# Refining a minibinder against a lipocalin-like protein

Our target was a lipocalin-like domain-containing protein from Flavobacteriaceae, possibly just one domain of it: MKTIKTISILGLLFLSFACSDNNDDDDLSEMQKTENLLTSGKWYLESKTPDDFSACEKNGSLQFNDDGSIVQENFEENSGTCELEETITATYTLSGLSLEITFGSEIVSATINSITASELSLTDSSGDIIILDKTQG

We started from this minibinder of 81 residues: MLEEAKREAERLVQEIKNESDPKKRKKAMKRLYRAVFHALETLSAEEMEELKAFARQALAENGIKPESGSPLQYYYAFMAQ

Predicted complex (target, then binder):
């Protein structure tokens, strides 16, 4: 390995720095980051605006899987006991920040307002704003 | 069958109409939305559109406004579309 030829490689690195890293790669990286965060485990209900969740309802969750499936768990209070009421399985697609969730012949839309490692904010097709996080309850 | 689903939706709308306790009324509303949602397991897309339209009309005719705030977001958003 000789130092003089390394300068030529540095010139190549300058070209790669100027190459195509601007729009397409940034957009794909943004979408991949969003998908990685979305599929990073269960998202538990935290709040809704308007008409917040009950304490029992906040045990509910959404889980987006890498295979394109989504699993929703819904909790309800029955006779003073908070119980898992229903598990719903569907599929989803993500295009930028737009979610489409498919249940048989039906499609429901949502928009991701923001997502971090610890918090997910959605606006559903009714205009309700839903906050989810990583802590059940 | 579509006609059977419509009859059940109408029955559930009447249950909501006749319930005066706010908590019980919300649960009755949730039962209606859940029943309409699960009809997709047996109905075609065209039949589902007709059922949803029927349920929305039945609610409107009885002065019942859809509620938001349920953790069953698919059910409520589903009915609103």
């Amino acid at each position: 390995m000789k130092t003089i030829k390394t300068i030529s490689i540095l010139g190549l690195l300058f070209l790669s720095f100027a190459c195509s890293d601007n729009n397409d790669d940034d957009d794909l990286s943004e979408m991949q980051k969003t998908e990685n965060l979305l599929t990073s485990g269960k998202w538990y209900l935290e709040s809704k605006t308007p008409d917040d969740f009950s304490a029992c309802e906040k045990n509910g969750s959404l889980q987006f899987n890498d295979d394109g499936s989504i699993v929703q768990e819904n909790f309800e209070e029955n006779s003073g006991t908070c119980e898992l009421e229903e598990t719903i399985t569907a599929t989803y697609t993500l295009s930028g920040l737009s979610l489409e969730i498919t249940f048989g012949s039906e499609i429901v839309s949502a928009t991701i307002n923001s997502i971090t490692a610890s918090e997910l904010s959605l606006t559903d097709s009714s205009g309700d704003i839903i906050i989810l996080d990583k802590t059940q309850g | 069958m579509l006609e059977e689903a419509k009859r059940e939706a109408e029955r559930l709308v009447q249950e909501i109409k006749n319930e005066s306790d706010p908590k019980k009324r919300k649960k009755a509303m949730k039962r209606l939305y859940r029943a309409v949602f699960h009809a997709l397991e047996t109905l075609s897309a065209e039949e589902m559109e007709e059922l949803k339209a029927f349920a929305r009309q039945a609610l409107a005719e009885n002065g019942i406004k859809p509620e938001s705030g349920s953790p069953l977001q698919y059910y409520y958003a589903f009915m609103a579309q």

The site was built mostly of strands and loops, and it was rich in acids, including the target's Asp51, Glu57, Glu76, Glu77, Glu86 and Glu106. Among them lay hydrophobic residues such as Ile88 and Phe103. The binder faced this surface with its second and third helices and a long terminal loop.

Every structure and outcome here was computed, so all binding is predicted rather than measured. Each candidate was made from, and compared with, the best design so far, which I'll call the parent.

## Serine 68 to glycine

The model said that serine 68 to glycine left the interface about as strong as before. In the binder's loop, Ser68 had only brushed the target's Lys48, Pro50, Asp51 and Asp128, and glycine made no lasting contact. The serine apparently contributed little, and we kept the parent.

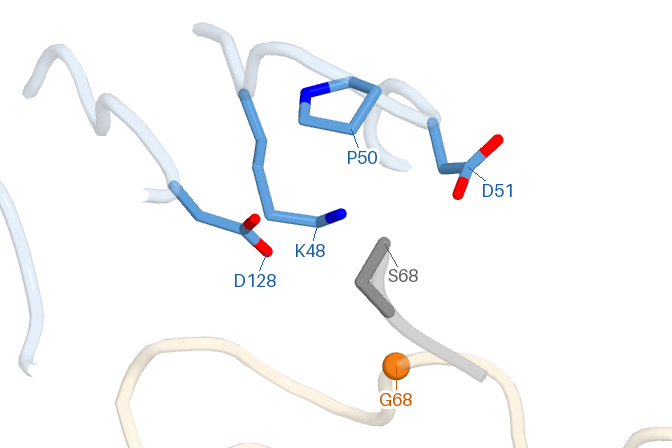
Serine 68 to glycine near the target's Lys48, Pro50, Asp51 and Asp128, with the old side chain gray, the new orange and target residues blue. These views use one predicted model apiece and draw its polar contacts as dashes; only those that persist from model to model count as bonds in the text.

## Glycine 69 to glutamine

With glycine 69 to glutamine, the predicted interaction kept roughly the parent's strength. This loop glycine had grazed the target's Lys48, Asp51 and Asp128, while glutamine grazed only Lys48. Its amide found no steady partner, and the parent stayed.

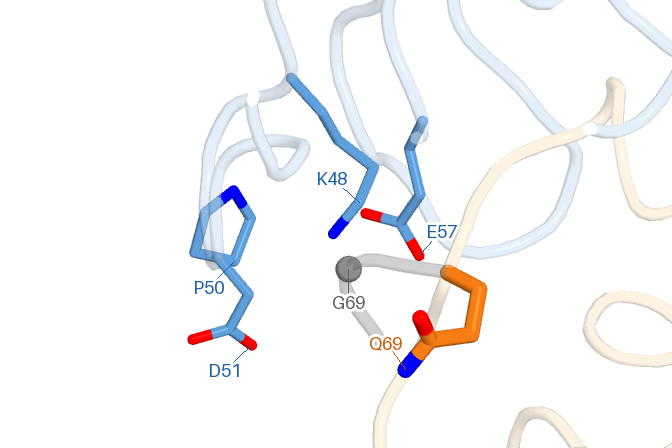
Glycine 69 to glutamine, with the target's Lys48, Pro50, Asp51 and Glu57.

## Glycine 69 to arginine

The prediction for glycine 69 to arginine was essentially unchanged binding. Arginine turned a glancing contact with the target's Asp128 into packing and a salt bridge, and the binder shifted its pose. Exposed charges give up favorable contact with water when they pair, which may explain why the bridge earned nothing. We did not keep it.

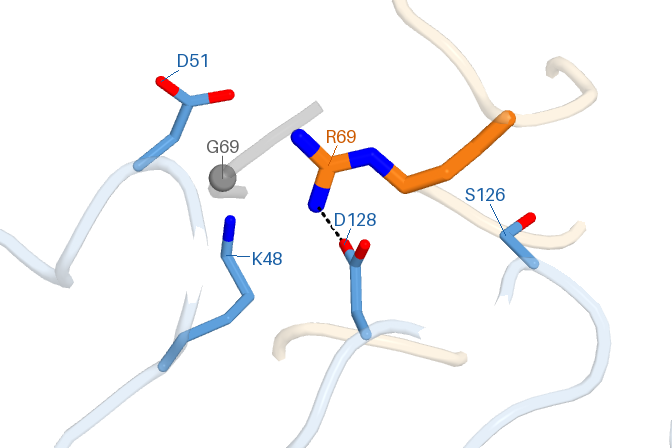
Glycine 69 to arginine by the target's Lys48, Asp51, Ser126 and Asp128, with the old binder overlaid on the new pose.

## Proline 66 to arginine

Of the parent and the proline 66 to arginine candidate, the better predicted binder was the candidate. The loop proline had made no stable contact, and arginine just reached the target's Ser126. So faint a touch hardly explains the gain; perhaps the loop moved more freely, or the positive charge suited the acidic surface. This became the parent.

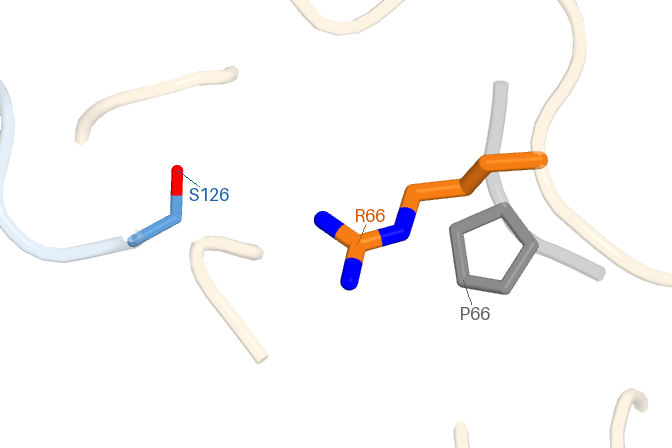
Proline 66 to arginine beside the target's Ser126, with the old binder overlaid on the new pose.

## Isoleucine 16 to valine, serine 68 to glycine, tyrosine 75 to glycine

Here isoleucine 16 to valine, serine 68 to glycine and tyrosine 75 to glycine together raised predicted binding. Position 16, in the first helix, held no contact before or after. In the loop, Gly68 hydrogen-bonded through its backbone to the target's Asp51, which serine had only skimmed. Tyr75 had no steady partner in this parent, and its replacement lightly touched the target's Val108.

The pose moved. The binder's Lys26 formed a salt bridge with Asp51, its Ser70 hydrogen-bonded to Asp124 and its Pro71 settled against Ser126, while its Phe78 left Glu106. Gly68 alone had been neutral earlier, so I can't credit any single replacement. All three were carried forward.

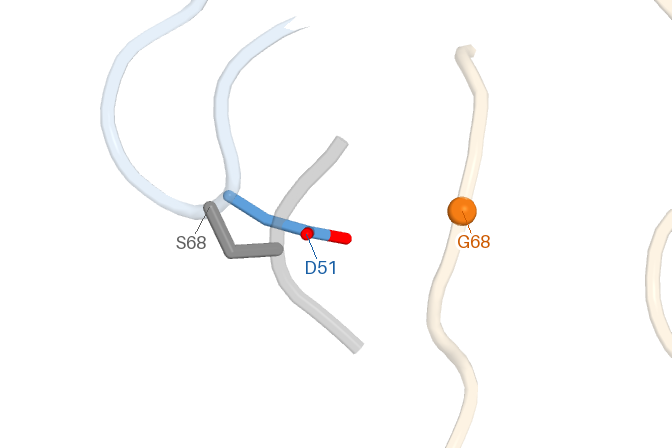
Serine 68 to glycine at the target's Asp51, with the old binder overlaid on the new pose.

## Glycine 68 to arginine

Predicted affinity after glycine 68 to arginine fell sharply. Arginine gained a salt bridge to the target's Asp128 and a hydrogen bond to the backbone of Ser126. But both links to the target's Asp51, from this backbone and from the binder's Lys26, disappeared. I infer that a small residue let the loop sit against Asp51, and that this mattered more. Glycine stayed.

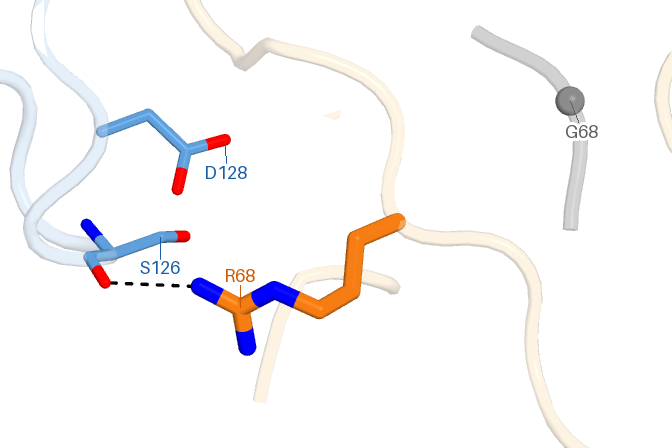
Glycine 68 to arginine with the target's Ser126 and Asp128, the old binder overlaid on the new pose.

## Glutamate 49 to arginine

According to the model, glutamate 49 to arginine weakened the interface. Glu49, in the third helix, had sat close to the like charge of the target's Glu106. You might expect a reversal to help, but arginine found no lasting partner. The contacts don't explain the loss, and we kept the parent.

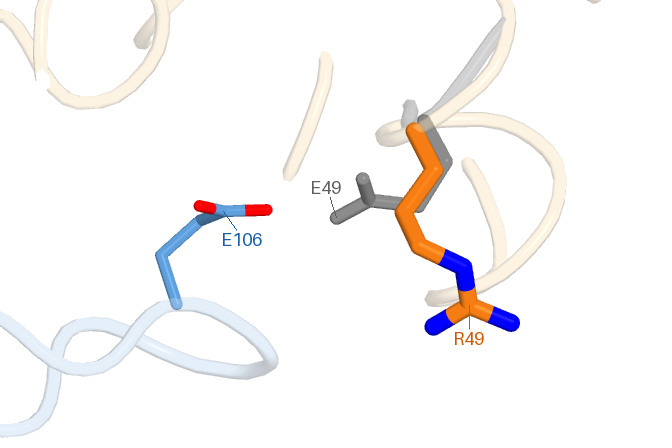
Glutamate 49 to arginine near the target's Glu106.

## Lysine 52 to alanine

The modelled interaction after lysine 52 to alanine stayed about level with the parent's. Lys52, also in the third helix, had packed against the target's Glu106 and formed a salt bridge with it. Alanine did neither, but the binder's Glu49 also ceased to crowd that acid, so the effects may have cancelled. Lysine remained.

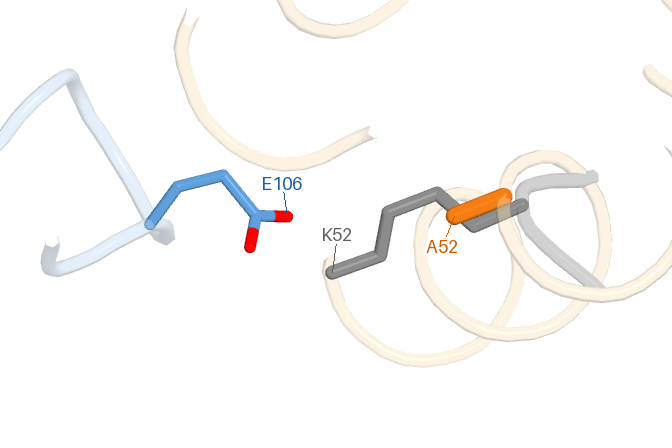
Lysine 52 to alanine near the target's Glu106.

## Methionine 48 to arginine

Methionine 48 to arginine was expected to strengthen binding. From the third helix, methionine had only grazed the target's Ser105 and Glu106, whereas arginine packed against Ser105. The binder's Phe37 and Leu40 now leaned on Glu106, its Glu41 hydrogen-bonded to Ser105, and its Glu49 no longer lay close to Glu106.

The binder gave up Phe37's contact with the target's Ile88 and His38's bond to Glu86. A long, positive side chain plausibly suited this polar, acidic edge enough to outweigh those losses. This became the parent.

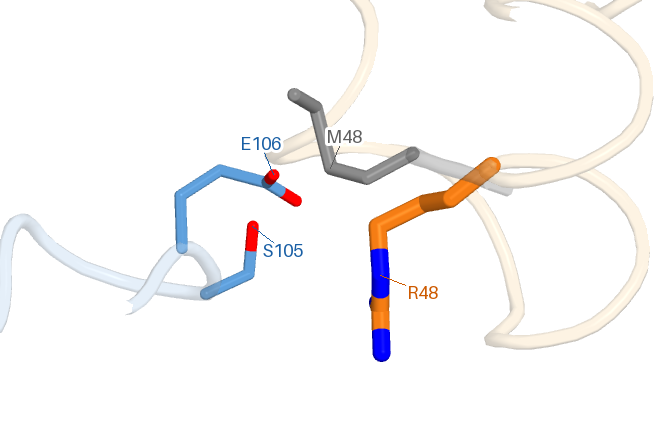
Methionine 48 to arginine beside the target's Ser105 and Glu106.

## Lysine 23 to isoleucine, glutamate 67 to arginine, leucine 72 to histidine

Between the parent and a candidate with lysine 23 to isoleucine, glutamate 67 to arginine and leucine 72 to histidine, the parent was predicted to bind far better. In the second helix, Ile23 lost lysine's salt bridge to the target's Glu77. In the loop, Arg67 turned repulsion from the target's Asp51 into a salt bridge, but approached the target's positive Lys48.

Leu72 had rested on the target's Ala110 and Asp124; histidine lay against Leu45 and Asn74 instead. The pose shifted, and the binder's Lys26 and Gly68 both released Asp51. The blame can't be divided, and we kept none of the three.

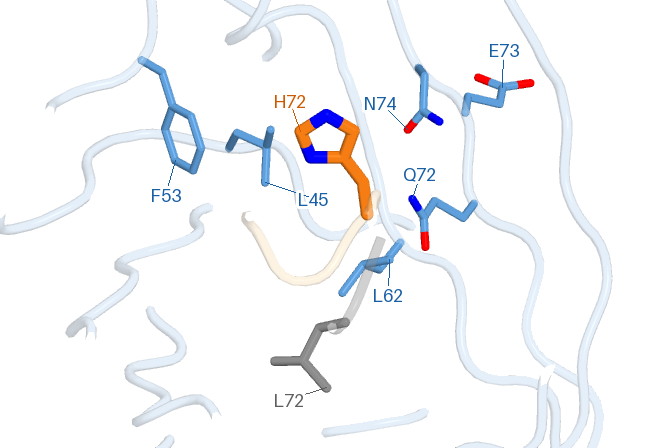
Leucine 72 to histidine among the target's Leu45, Phe53, Leu62, Gln72, Glu73 and Asn74, with the old binder overlaid on the new pose.

## Arginine 34 to glycine, leucine 40 to tyrosine, glutamate 41 to isoleucine

Here arginine 34 to glycine, leucine 40 to tyrosine and glutamate 41 to isoleucine lowered predicted binding drastically. In the parent's second helix, Arg34 had paired with the target's Glu86, Leu40 had rested on Glu106 and Glu41 had bonded to Ser105. The model could not place the candidate reliably, so its contacts are unknown. Lost polar groups, added bulk or a helix loosened by glycine could each have contributed. The parent stood.

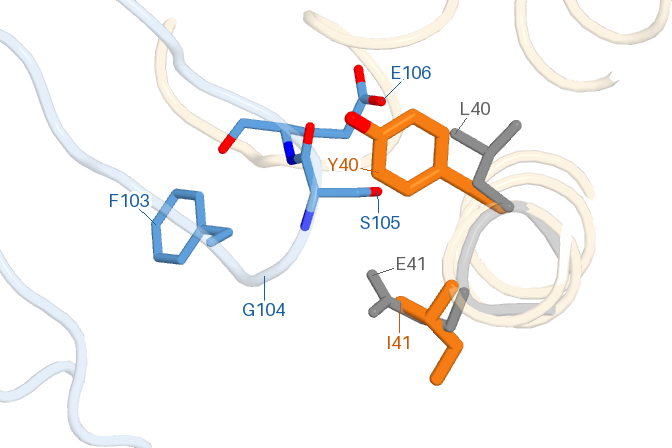
Glutamate 41 to isoleucine and leucine 40 to tyrosine by the target's Phe103, Gly104, Ser105 and Glu106, with the candidate overlaid on the parent's pose.

## Lysine 27 to glutamine, leucine 40 to valine, alanine 80 to serine

Computed affinity after lysine 27 to glutamine, leucine 40 to valine and alanine 80 to serine was reduced. Lys27, in the second helix, had hydrogen-bonded to the target's Asn78 and the backbone of Glu77; glutamine merely brushed Glu77. The shorter Val40 lost its hold on Glu106, while position 80, in the loop, still skimmed Ser125 and Ser126. Either shortened side chain might have been responsible, and we kept the parent.

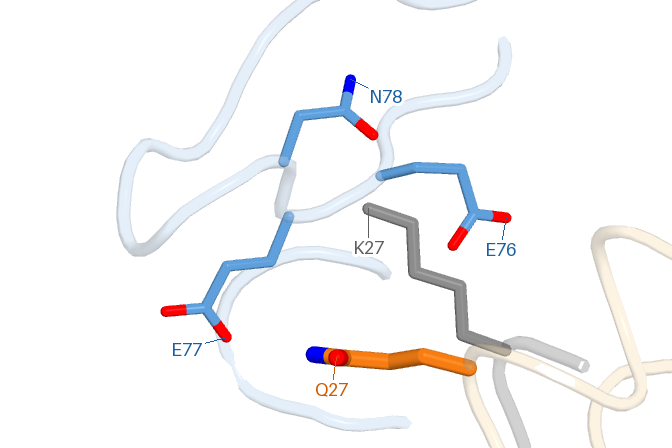
Lysine 27 to glutamine near the target's Glu76, Glu77 and Asn78.

## Tyrosine 74 to arginine

The model said that tyrosine 74 to arginine greatly weakened the interface. This loop tyrosine had packed against the target's Glu86, Ile88 and Phe103, with a backbone hydrogen bond to Gln72. Arginine kept all of that and added a salt bridge to Glu86, although the binder's Glu41 lost Ser105. Probably a charged group was a poor substitute for an aromatic ring against two hydrophobic residues. Tyrosine stayed.

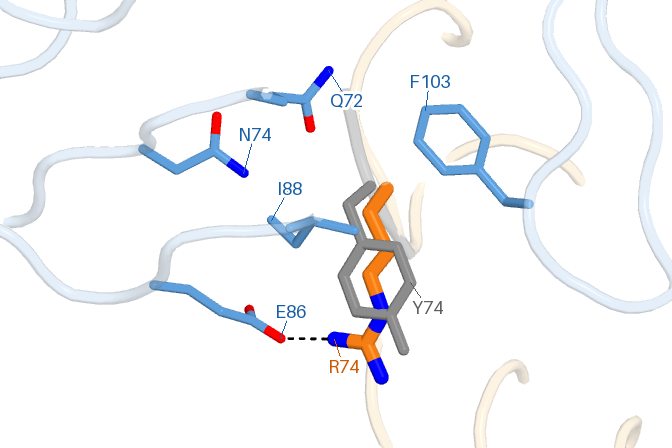
Tyrosine 74 to arginine among the target's Gln72, Asn74, Glu86, Ile88 and Phe103.

## Glutamate 41 to glycine, alanine 77 to tyrosine, methionine 79 to threonine

With glutamate 41 to glycine, alanine 77 to tyrosine and methionine 79 to threonine, the predicted interaction lost strength against the parent. Gly41 gave up the hydrogen bond to the target's Ser105. In the loop, Tyr77 kept alanine's contact with Glu106 and added Val108, while position 79 still only grazed Ser126. The binder's Phe37 also slipped off Glu106. A looser grip by the second helix is plausible, though no replacement was isolated and none was kept.

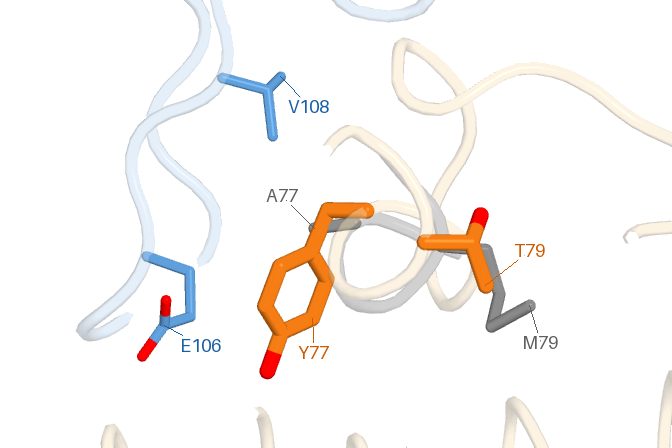
Alanine 77 to tyrosine and methionine 79 to threonine, with the target's Glu106 and Val108.

## Glutamate 41 to glutamine

The forecast for glutamate 41 to glutamine was stronger binding. Glutamine kept the hydrogen bond to the target's Ser105 and added one to its backbone. An amide can donate hydrogen bonds as well as accept them, and it brings no negative charge toward the neighboring Glu106. Either property may have helped, and this became the parent.

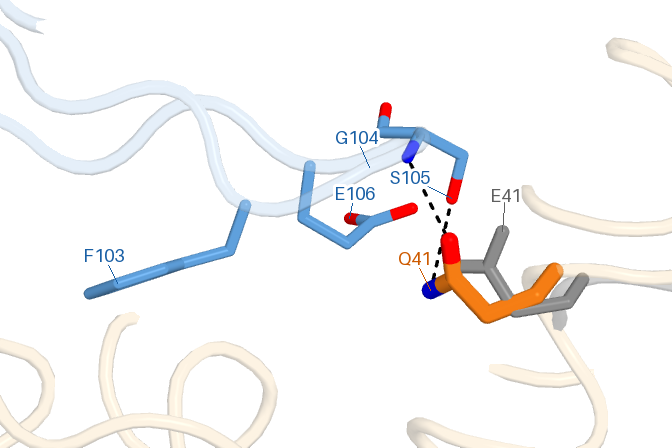
Glutamate 41 to glutamine beside the target's Phe103, Gly104, Ser105 and Glu106.

## Glycine 69 to valine

Of the parent and the glycine 69 to valine candidate, the model favored the parent. Glycine had brushed the target's Lys48 and Glu57; valine held no contact. The binder's Gly68 and Lys26 lost Asp51 and its Lys23 lost Glu77, though new salt bridges formed to the target's Glu57 and Glu85. Glutamine and arginine had been tolerated in the starting design, so size alone seems an unlikely cause. Valine's branching, or the loop's newer arrangement, may have mattered. We kept glycine.

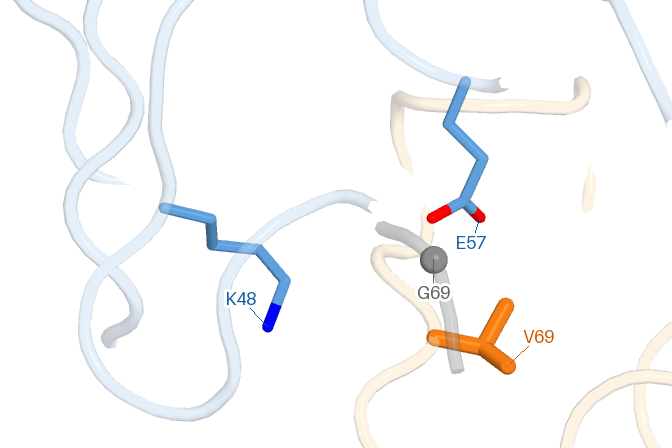
Glycine 69 to valine near the target's Lys48 and Glu57.

## Leucine 40 to glutamate

Here leucine 40 to glutamate lowered modelled binding steeply. Glutamate still packed against the target's Glu106 and gained a hydrogen bond to Ser105, but it set two negative charges side by side. The binder's Tyr74 also lost its contacts with Gln72 and Glu86. Repulsion probably outweighed the new bonds, and leucine stayed.

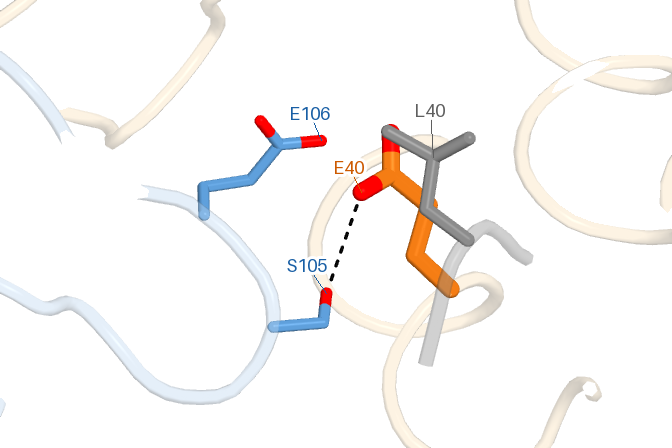
Leucine 40 to glutamate beside the target's Ser105 and Glu106.

## What this target wanted from a binder

The best design overall came from glutamate 41 to glutamine, and it also carried Val16, Arg48, Arg66, Gly68 and Gly75. It was predicted to bind far better than the starting design, with a confidently modelled interface.

Its sequence was: MLEEAKREAERLVQEVKNESDPKKRKKAMKRLYRAVFHALQTLSAEEREELKAFARQALAENGIKREGGSPLQYGYAFMAQ

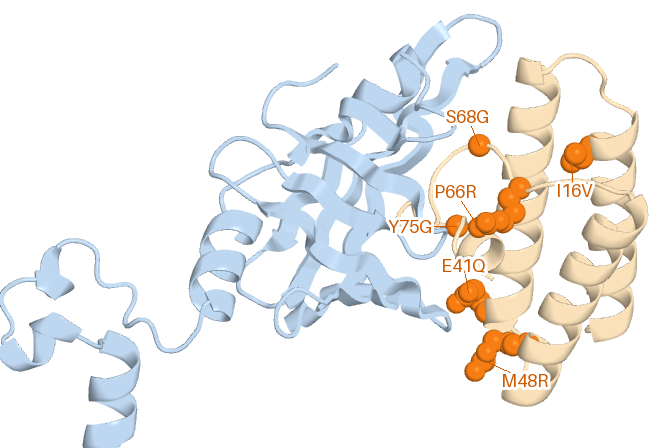
The final complex, with the target pale blue, the binder pale orange and side chains that differ from the start as orange spheres.

Around the target's Ser105 and Glu106, the predictions favored hydrophobic packing from the binder's Phe37 and Leu40, a neutral amide at 41 and arginine at 48, which ended in a salt bridge with Glu106. Lys52 paired there too, but appeared dispensable when tested. Along the second helix, the binder's Lys23, Lys26, Lys27 and Lys30 met the target's Glu77, Asp51, Asn78, and Glu57 with Glu76, respectively, although none was tested alone.

In the binder's loop, the predictions favored arginine at 66, finally bonded to the target's Ser126, and glycines at 68 and 69, with the backbone of 68 reaching Asp51. Leu72 rested on the target's Ala110 and Asp124, and position 74 preferred its aromatic ring against Ile88 and Phe103.

They argued against an acid at the binder's position 40, valine at 69, and arginine at 49, 68 or 74. Even on so acidic a target, a new salt bridge did not guarantee a predicted gain, especially when existing contacts were lost to make it.